The target is the major tail protein of Pediococcus pentosaceus.

Target sequence: MAEKYGFRKAITALMDKDTEQIITGADKGLSENGLFTIDASTSKGVISGAITGLAPTQTKVYGSDAVVDIIAQGTGAVSLTLAANDIPMQILGKLSGMDYDAATGAYKLGKDSKPPFSVVDLVSTDGDKHPIHFALYKGKFGPEEVSLNTNQDQVNRATDSVTFSAVNRNSDGFVYAMYVEDETHKEEDILKDIFKGYTSTPAVPASK

Starting binder sequence: SDPPGLNEMKISFPPDEKLKRKILRLVKELFGDNYEEYEYFDKEKGRIVIVVDAYMPKKEFMRIVNEFIRRLKQ

Computed backbone of the complex, before any changes:
């Protein structure tokens, strides 16, 4: 069965691997408050998101002296394939660990580049249901696959497809969660739980 | 195919500094520079936990894990 829920937007932030707090600021983070949103409210936003491997399989093994306990989790245990349009190059570069060369304006990926940790929230559309957040608490985006298409009248030409590999947060052991927005559990409070250290800052002027 | 992704190995053991040094040396020998590592203490079980995160294909990671286990037995 294909994903039943519509896909409204994806929200992501870089995170510190040790504190598991998001990284804020336009220089080191994805934005001043740390969050970057890919919005599907236009034809240019998100295309699809698929989370797989939610039935995790771990192999417990013992070491040579019988007191060592080893648990290994390979890629694909929990992963996301995200297809989206118009992700800014600066954001893609930060998510995939590219080096920005200010002299040339280039985003460079080399053999020593390493993607940082990040956190991802996939938000459903609000059809006749409350929005649902599908969160992956800690992981890394891999290099994007670039697909260039011949076009005639399209506004957004590049389609970005990236894969996110998730691990459990060390702080609480969780990898994935579903949150349902309702009168008691509002989006802002959900975002504060997904994005540790997030503090809300109005993106638009107050309604006065 | 076997695309690269984030793999994780958790190594749990009693507080034993000689064993910890052996484990950390072996991790470095087998993963080279292609890993990130961190440590915490599991208070409920009284054990040190070393977490090794490596971005690589799953098959390659599991081969390294199996070699780690083999060498740890030595």

All structures and binding outcomes below were computed, and none was measured experimentally.

## Candidate 1

Replacing the binder's Glu36 with Asp and Tyr55 with Trp raised predicted affinity. On the second strand, Asp36 kept the salt bridge to target Lys140, added another to Lys114 and reached Phe117. On the third, the larger Trp55 ring still lay against target Lys140 and Gly142 but also covered Pro115. Either gain could have helped, and both replacements were carried forward.

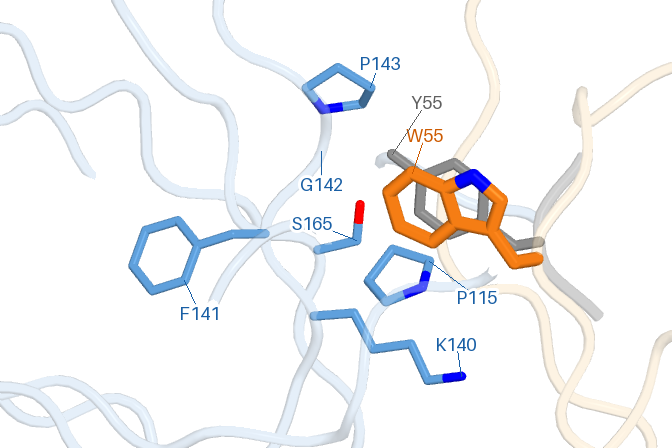
Tyr55 to Trp near target Pro115, Lys140 and Gly142, with the old side chain gray, the new one orange and target residues blue. Throughout, dashed lines are the polar contacts of just the one model drawn; some don't hold up in repeat predictions, and the text doesn't count them.

## Candidate 2

Leu6 to Phe with Phe68 to Tyr was computed to be strongly unfavorable. On the binder's first strand, Phe6 met the same target residues as leucine, including Phe117 and Val167, and Tyr68 in the second helix still touched target Ile70. However, neighboring Asn7 and Glu8 lost packing, suggesting that the bulkier Phe6 displaced the strand.

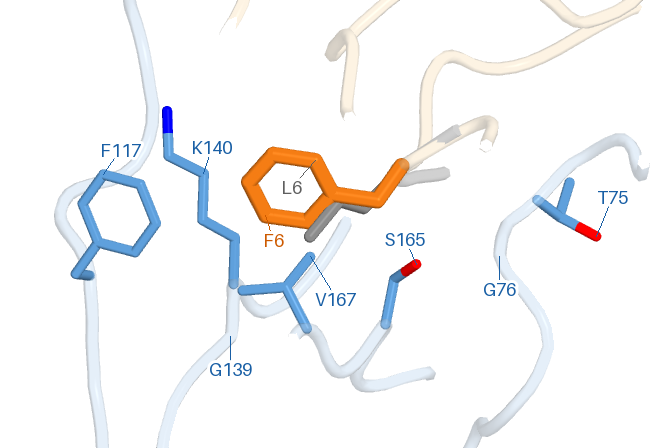
Leu6 to Phe among target Phe117, Lys140 and Val167.

## Candidate 3

Asn7 to Gly and Glu8 to Arg left predicted affinity about level with the best design so far, and neither was kept. Glycine gave up asparagine's packing and hydrogen bond at target Gly74 and Thr75. Arg8 gained hydrogen bonds to target Asn168 and Asn170 but brought its positive charge near Lys138. Gains and losses may have canceled.

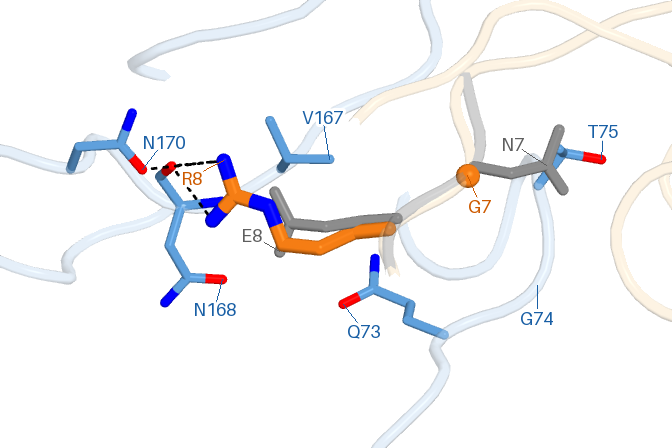
Asn7 to Gly and Glu8 to Arg beside target Thr75, Asn168 and Asn170.

## Candidate 4

Changing Asn7 to Ala and Asp36 to Asn was predicted to destabilize the complex greatly. Ala7 retained only the contact with target Gly74. Uncharged Asn36 lost both salt bridges and hydrogen-bonded to target Lys138 instead, while Leu6 lost part of its packing. Since the preceding candidate had tolerated losing Asn7, the missing charge was the likelier cause.

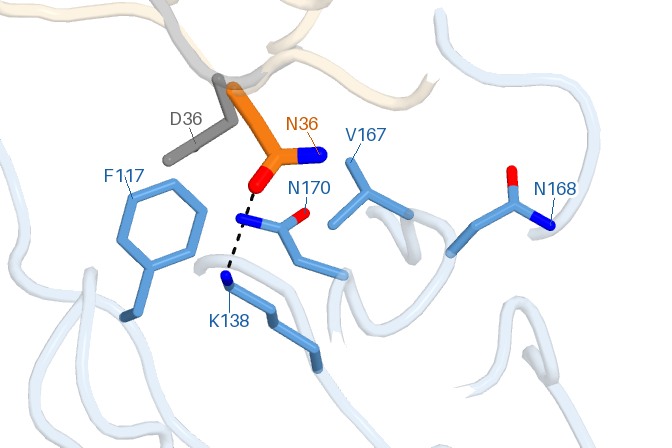
Asp36 to Asn near target Phe117 and Lys138, with the old binder laid onto the new pose.

## Candidate 5

Predicted affinity fell sharply with Met9 to Gln and Lys73 to Glu. Gln9, in the first strand, still touched target Ile70, but its polar amide probably suited that hydrocarbon side chain less than methionine had. Near the binder's end, Glu73 scarcely reached target Ser64, where lysine had rested. Leu6 also lost contact with target Phe117.

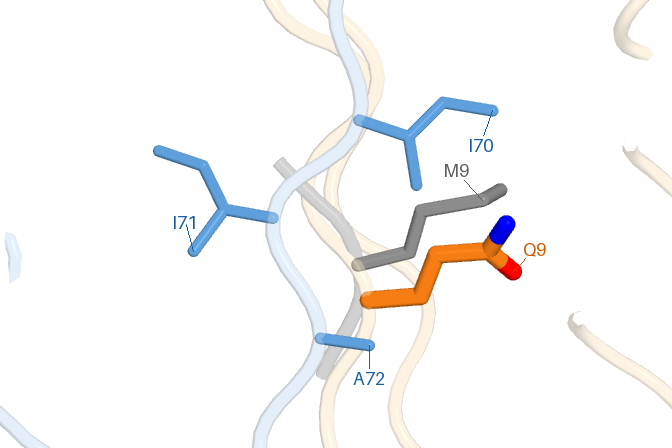
Met9 to Gln beside target Ile70 and Ala72.

## Candidate 6

Glu8 to Asn together with Met62 to Ile was expected to hurt considerably. The shorter Asn8 preserved the backbone pairing with target Gln73 but no longer reached Val167. In the second helix, branched Ile62 lost methionine's contact with target Ala72, which the binder's Phe61 now touched. Both positions may have needed longer side chains.

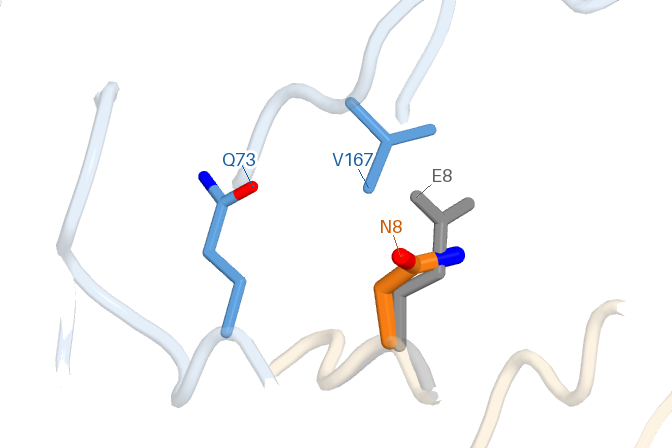
Glu8 to Asn near target Gln73 and Val167.

## Candidate 7

Leu6 to Trp and Asn7 to Thr were expected to reduce affinity severely. Leucine had nestled against target Phe117, Gly139 and Val167, with asparagine bonded to Thr75. The candidate could not be placed reliably, so its contacts were unknown. Crowding by tryptophan would be consistent with the earlier phenylalanine result.

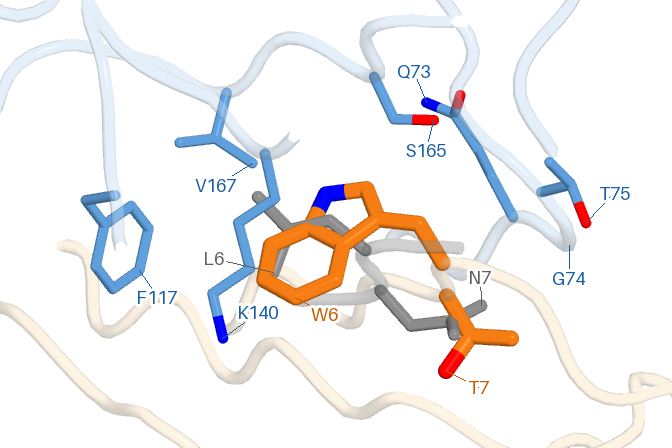
Leu6 to Trp and Asn7 to Thr near target Thr75, Phe117 and Val167.

## Candidate 8

Pro14 to Ala with Val51 to Lys made no appreciable difference to predicted affinity. The loop alanine lost most of proline's contact with target Val67. On the third strand, Lys51 hydrogen-bonded to target Asn168 and Asn170, where valine had hardly reached. This apparently even trade was not retained.

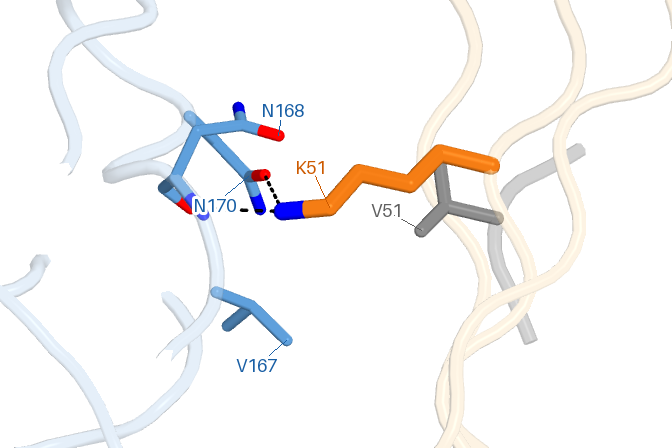
Val51 to Lys beside target Asn168 and Asn170.

## Candidate 9

Lys10 to Ala and Lys58 to Thr lowered predicted affinity. Ala10 maintained the backbone pairing with target Ile71. In the second helix, Thr58 exchanged lysine's packing on target Gly74 for hydrogen bonds to Thr75, while Asn7 lost its packing there. The new bonds may not have repaid the lost packing or the removal of two positive charges.

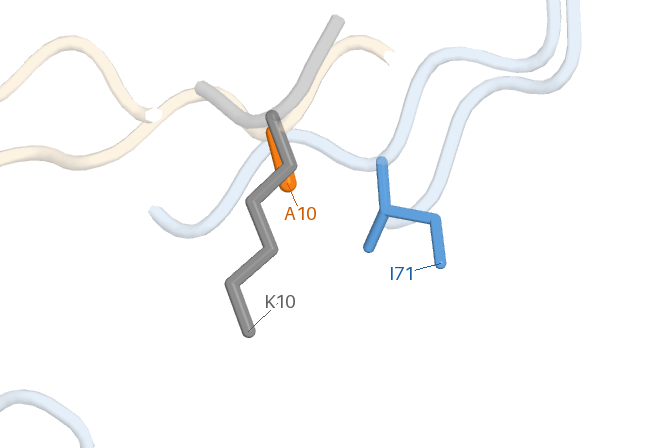
Lys10 to Ala opposite target Ile71.

## Candidate 10

Phe13 to Trp with Glu37 to Gly was predicted to stabilize the complex. At the end of the first strand, phenylalanine had only grazed target Val67 and Val68, whereas the larger indole settled against Val68. Gly37 lost a backbone hydrogen bond to target Lys17. The added hydrophobic contact was the more plausible benefit, and both replacements joined the best design so far.

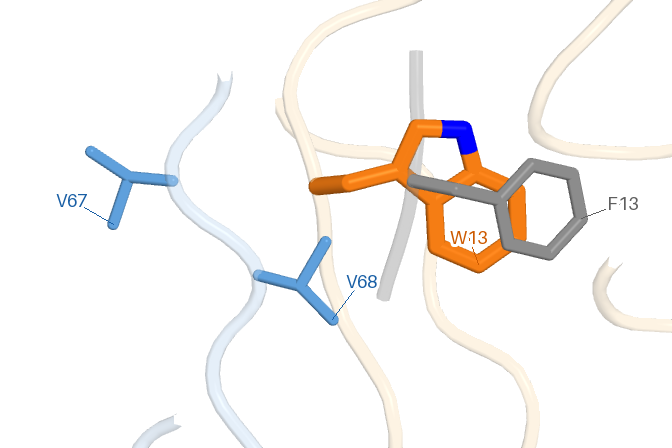
Phe13 to Trp beside target Val67 and Val68.

## Candidate 11

Val51 to Leu and Leu72 to Val were computed to be highly unfavorable. Leu51 gained packing against target Asn170, but the shorter Val72, late in the second helix, lost target Val68 and only brushed Ile70. That loss, perhaps compounded by valine's poor fit in helices, offered the simplest explanation.

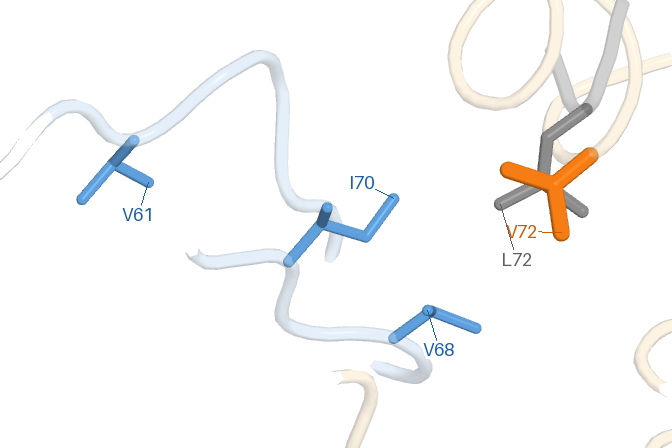
Leu72 to Val near target Val68 and Ile70.

## Candidate 12

With Glu8 to Gln and Lys58 to Arg, predicted affinity dropped steeply. Gln8 preserved glutamate's contacts with target Gln73 and Val167. Arg58 lay against target Gln73 instead of Gly74, and Leu6 and Asn7 both lost their hydrogen bonds to target Thr75. The bulkier arginine may have disturbed this end of the strand pairing.

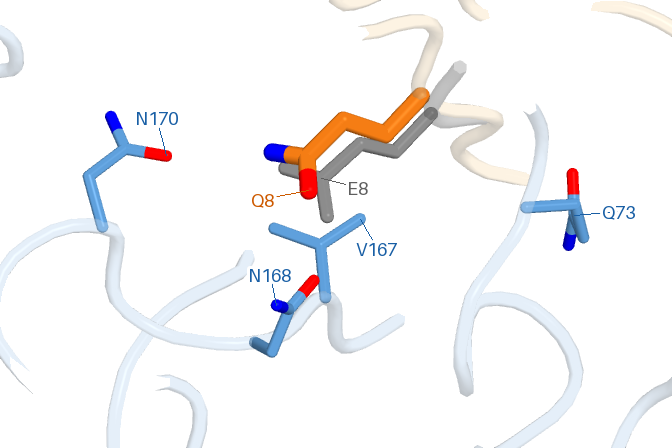
Glu8 to Gln beside target Gln73 and Val167.

## Candidate 13

Replacing Asn7 with Gln and Phe61 with His was expected to hurt badly. The longer Gln7 lost asparagine's contacts with target Gly74 and Thr75. His61, like phenylalanine, had little target contact, but the binder's Met62 came away from target Ala72. A more polar ring might have unsettled the second helix.

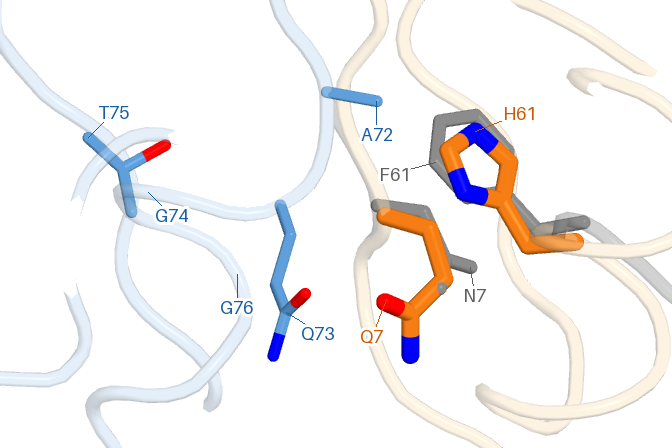
Asn7 to Gln and Phe61 to His near target Ala72, Gly74 and Thr75.

## Candidate 14

Met9 to Asp with Leu19 to Met was predicted to destabilize the complex severely. Met9 had rested on target Ile70, and Leu19, in the first helix, on target Val68. No dependable binding arrangement emerged. A charge beside Ile70 was probably costly, echoing the earlier result with polar Gln9.

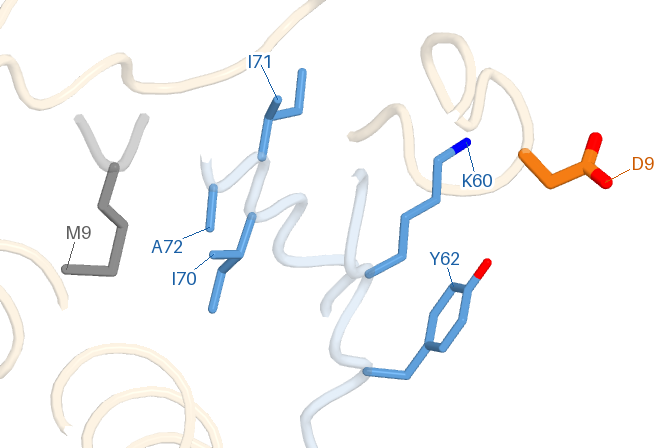
Met9 to Asp near target Ile70, with the candidate laid onto the earlier design's pose.

## Candidate 15

Reverting Asp36 to Glu and Trp55 to Tyr was expected to reduce affinity. Glu36 made the same contacts as aspartate, including the salt bridge to target Lys140, while the smaller Tyr55 lost target Gly142. This hinted that tryptophan mattered more, although the two positions again changed together.

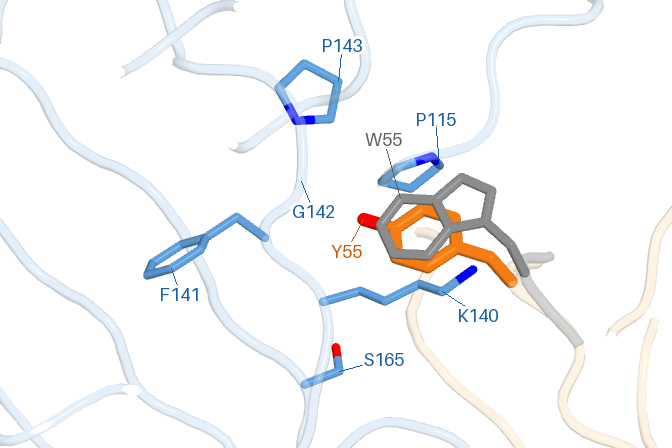
Trp55 to Tyr near target Pro115, Lys140 and Gly142.

## Candidate 16

Glu8 to Gln with Lys10 to Arg was expected to enhance affinity, and both were kept. Gln8 added a hydrogen bond to the backbone of target Asn168, while Arg10 simply maintained the pairing with target Ile71. The binder's Asp53 gained a salt bridge to target Lys138, though Asp36 lost its own to Lys140. Because candidate 12 also contained Gln8, its poor outcome pointed toward Arg58.

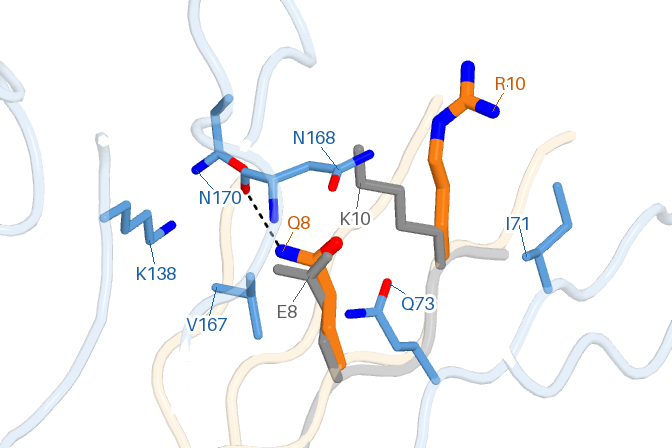
Glu8 to Gln and Lys10 to Arg beside target Ile71, Gln73 and Asn168.

## The final design

Candidate 16 was the best overall, with a confidently modelled interface and far higher predicted affinity than the starting binder. It carried Gln8, Arg10, Trp13, Asp36, Gly37 and Trp55.

Final sequence: SDPPGLNQMRISWPPDEKLKRKILRLVKELFGDNYDGYEYFDKEKGRIVIVVDAWMPKKEFMRIVNEFIRRLKQ

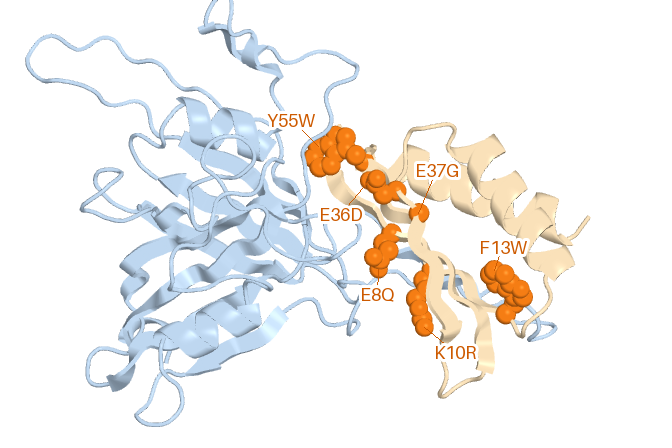
The final complex, with the target pale blue, the binder pale orange and side chains that differ from the start as orange spheres.

## What the predictions favor

The predictions favor a binder strand paired through positions 8, 10 and 12 with target Gln73, Ile71 and Asp69. Hydrophobic side chains flank it: Met9 and Phe68 on target Ile70, Trp13, Leu19 and Leu72 on target Val68, and Met62 on target Ala72.

Toward the strand's start, they favor binder Leu6 against target Phe117, a side chain at 8 long enough to reach target Val167, and Lys58 against target Gly74. The neighboring strands are best served by a broad ring at 55 over target Pro115 and Gly142, and by acidic residues at 36 and 53 facing target lysines.

Because replacements came in pairs, the cautions are inferences. The predictions argue against aromatic bulk at 6, polar residues at 9, loss of charge at 36, threonine or arginine at 58, and shorter branched residues at 62 and 72. New hydrogen bonds did not improve predicted affinity when the replacements also gave up existing packing.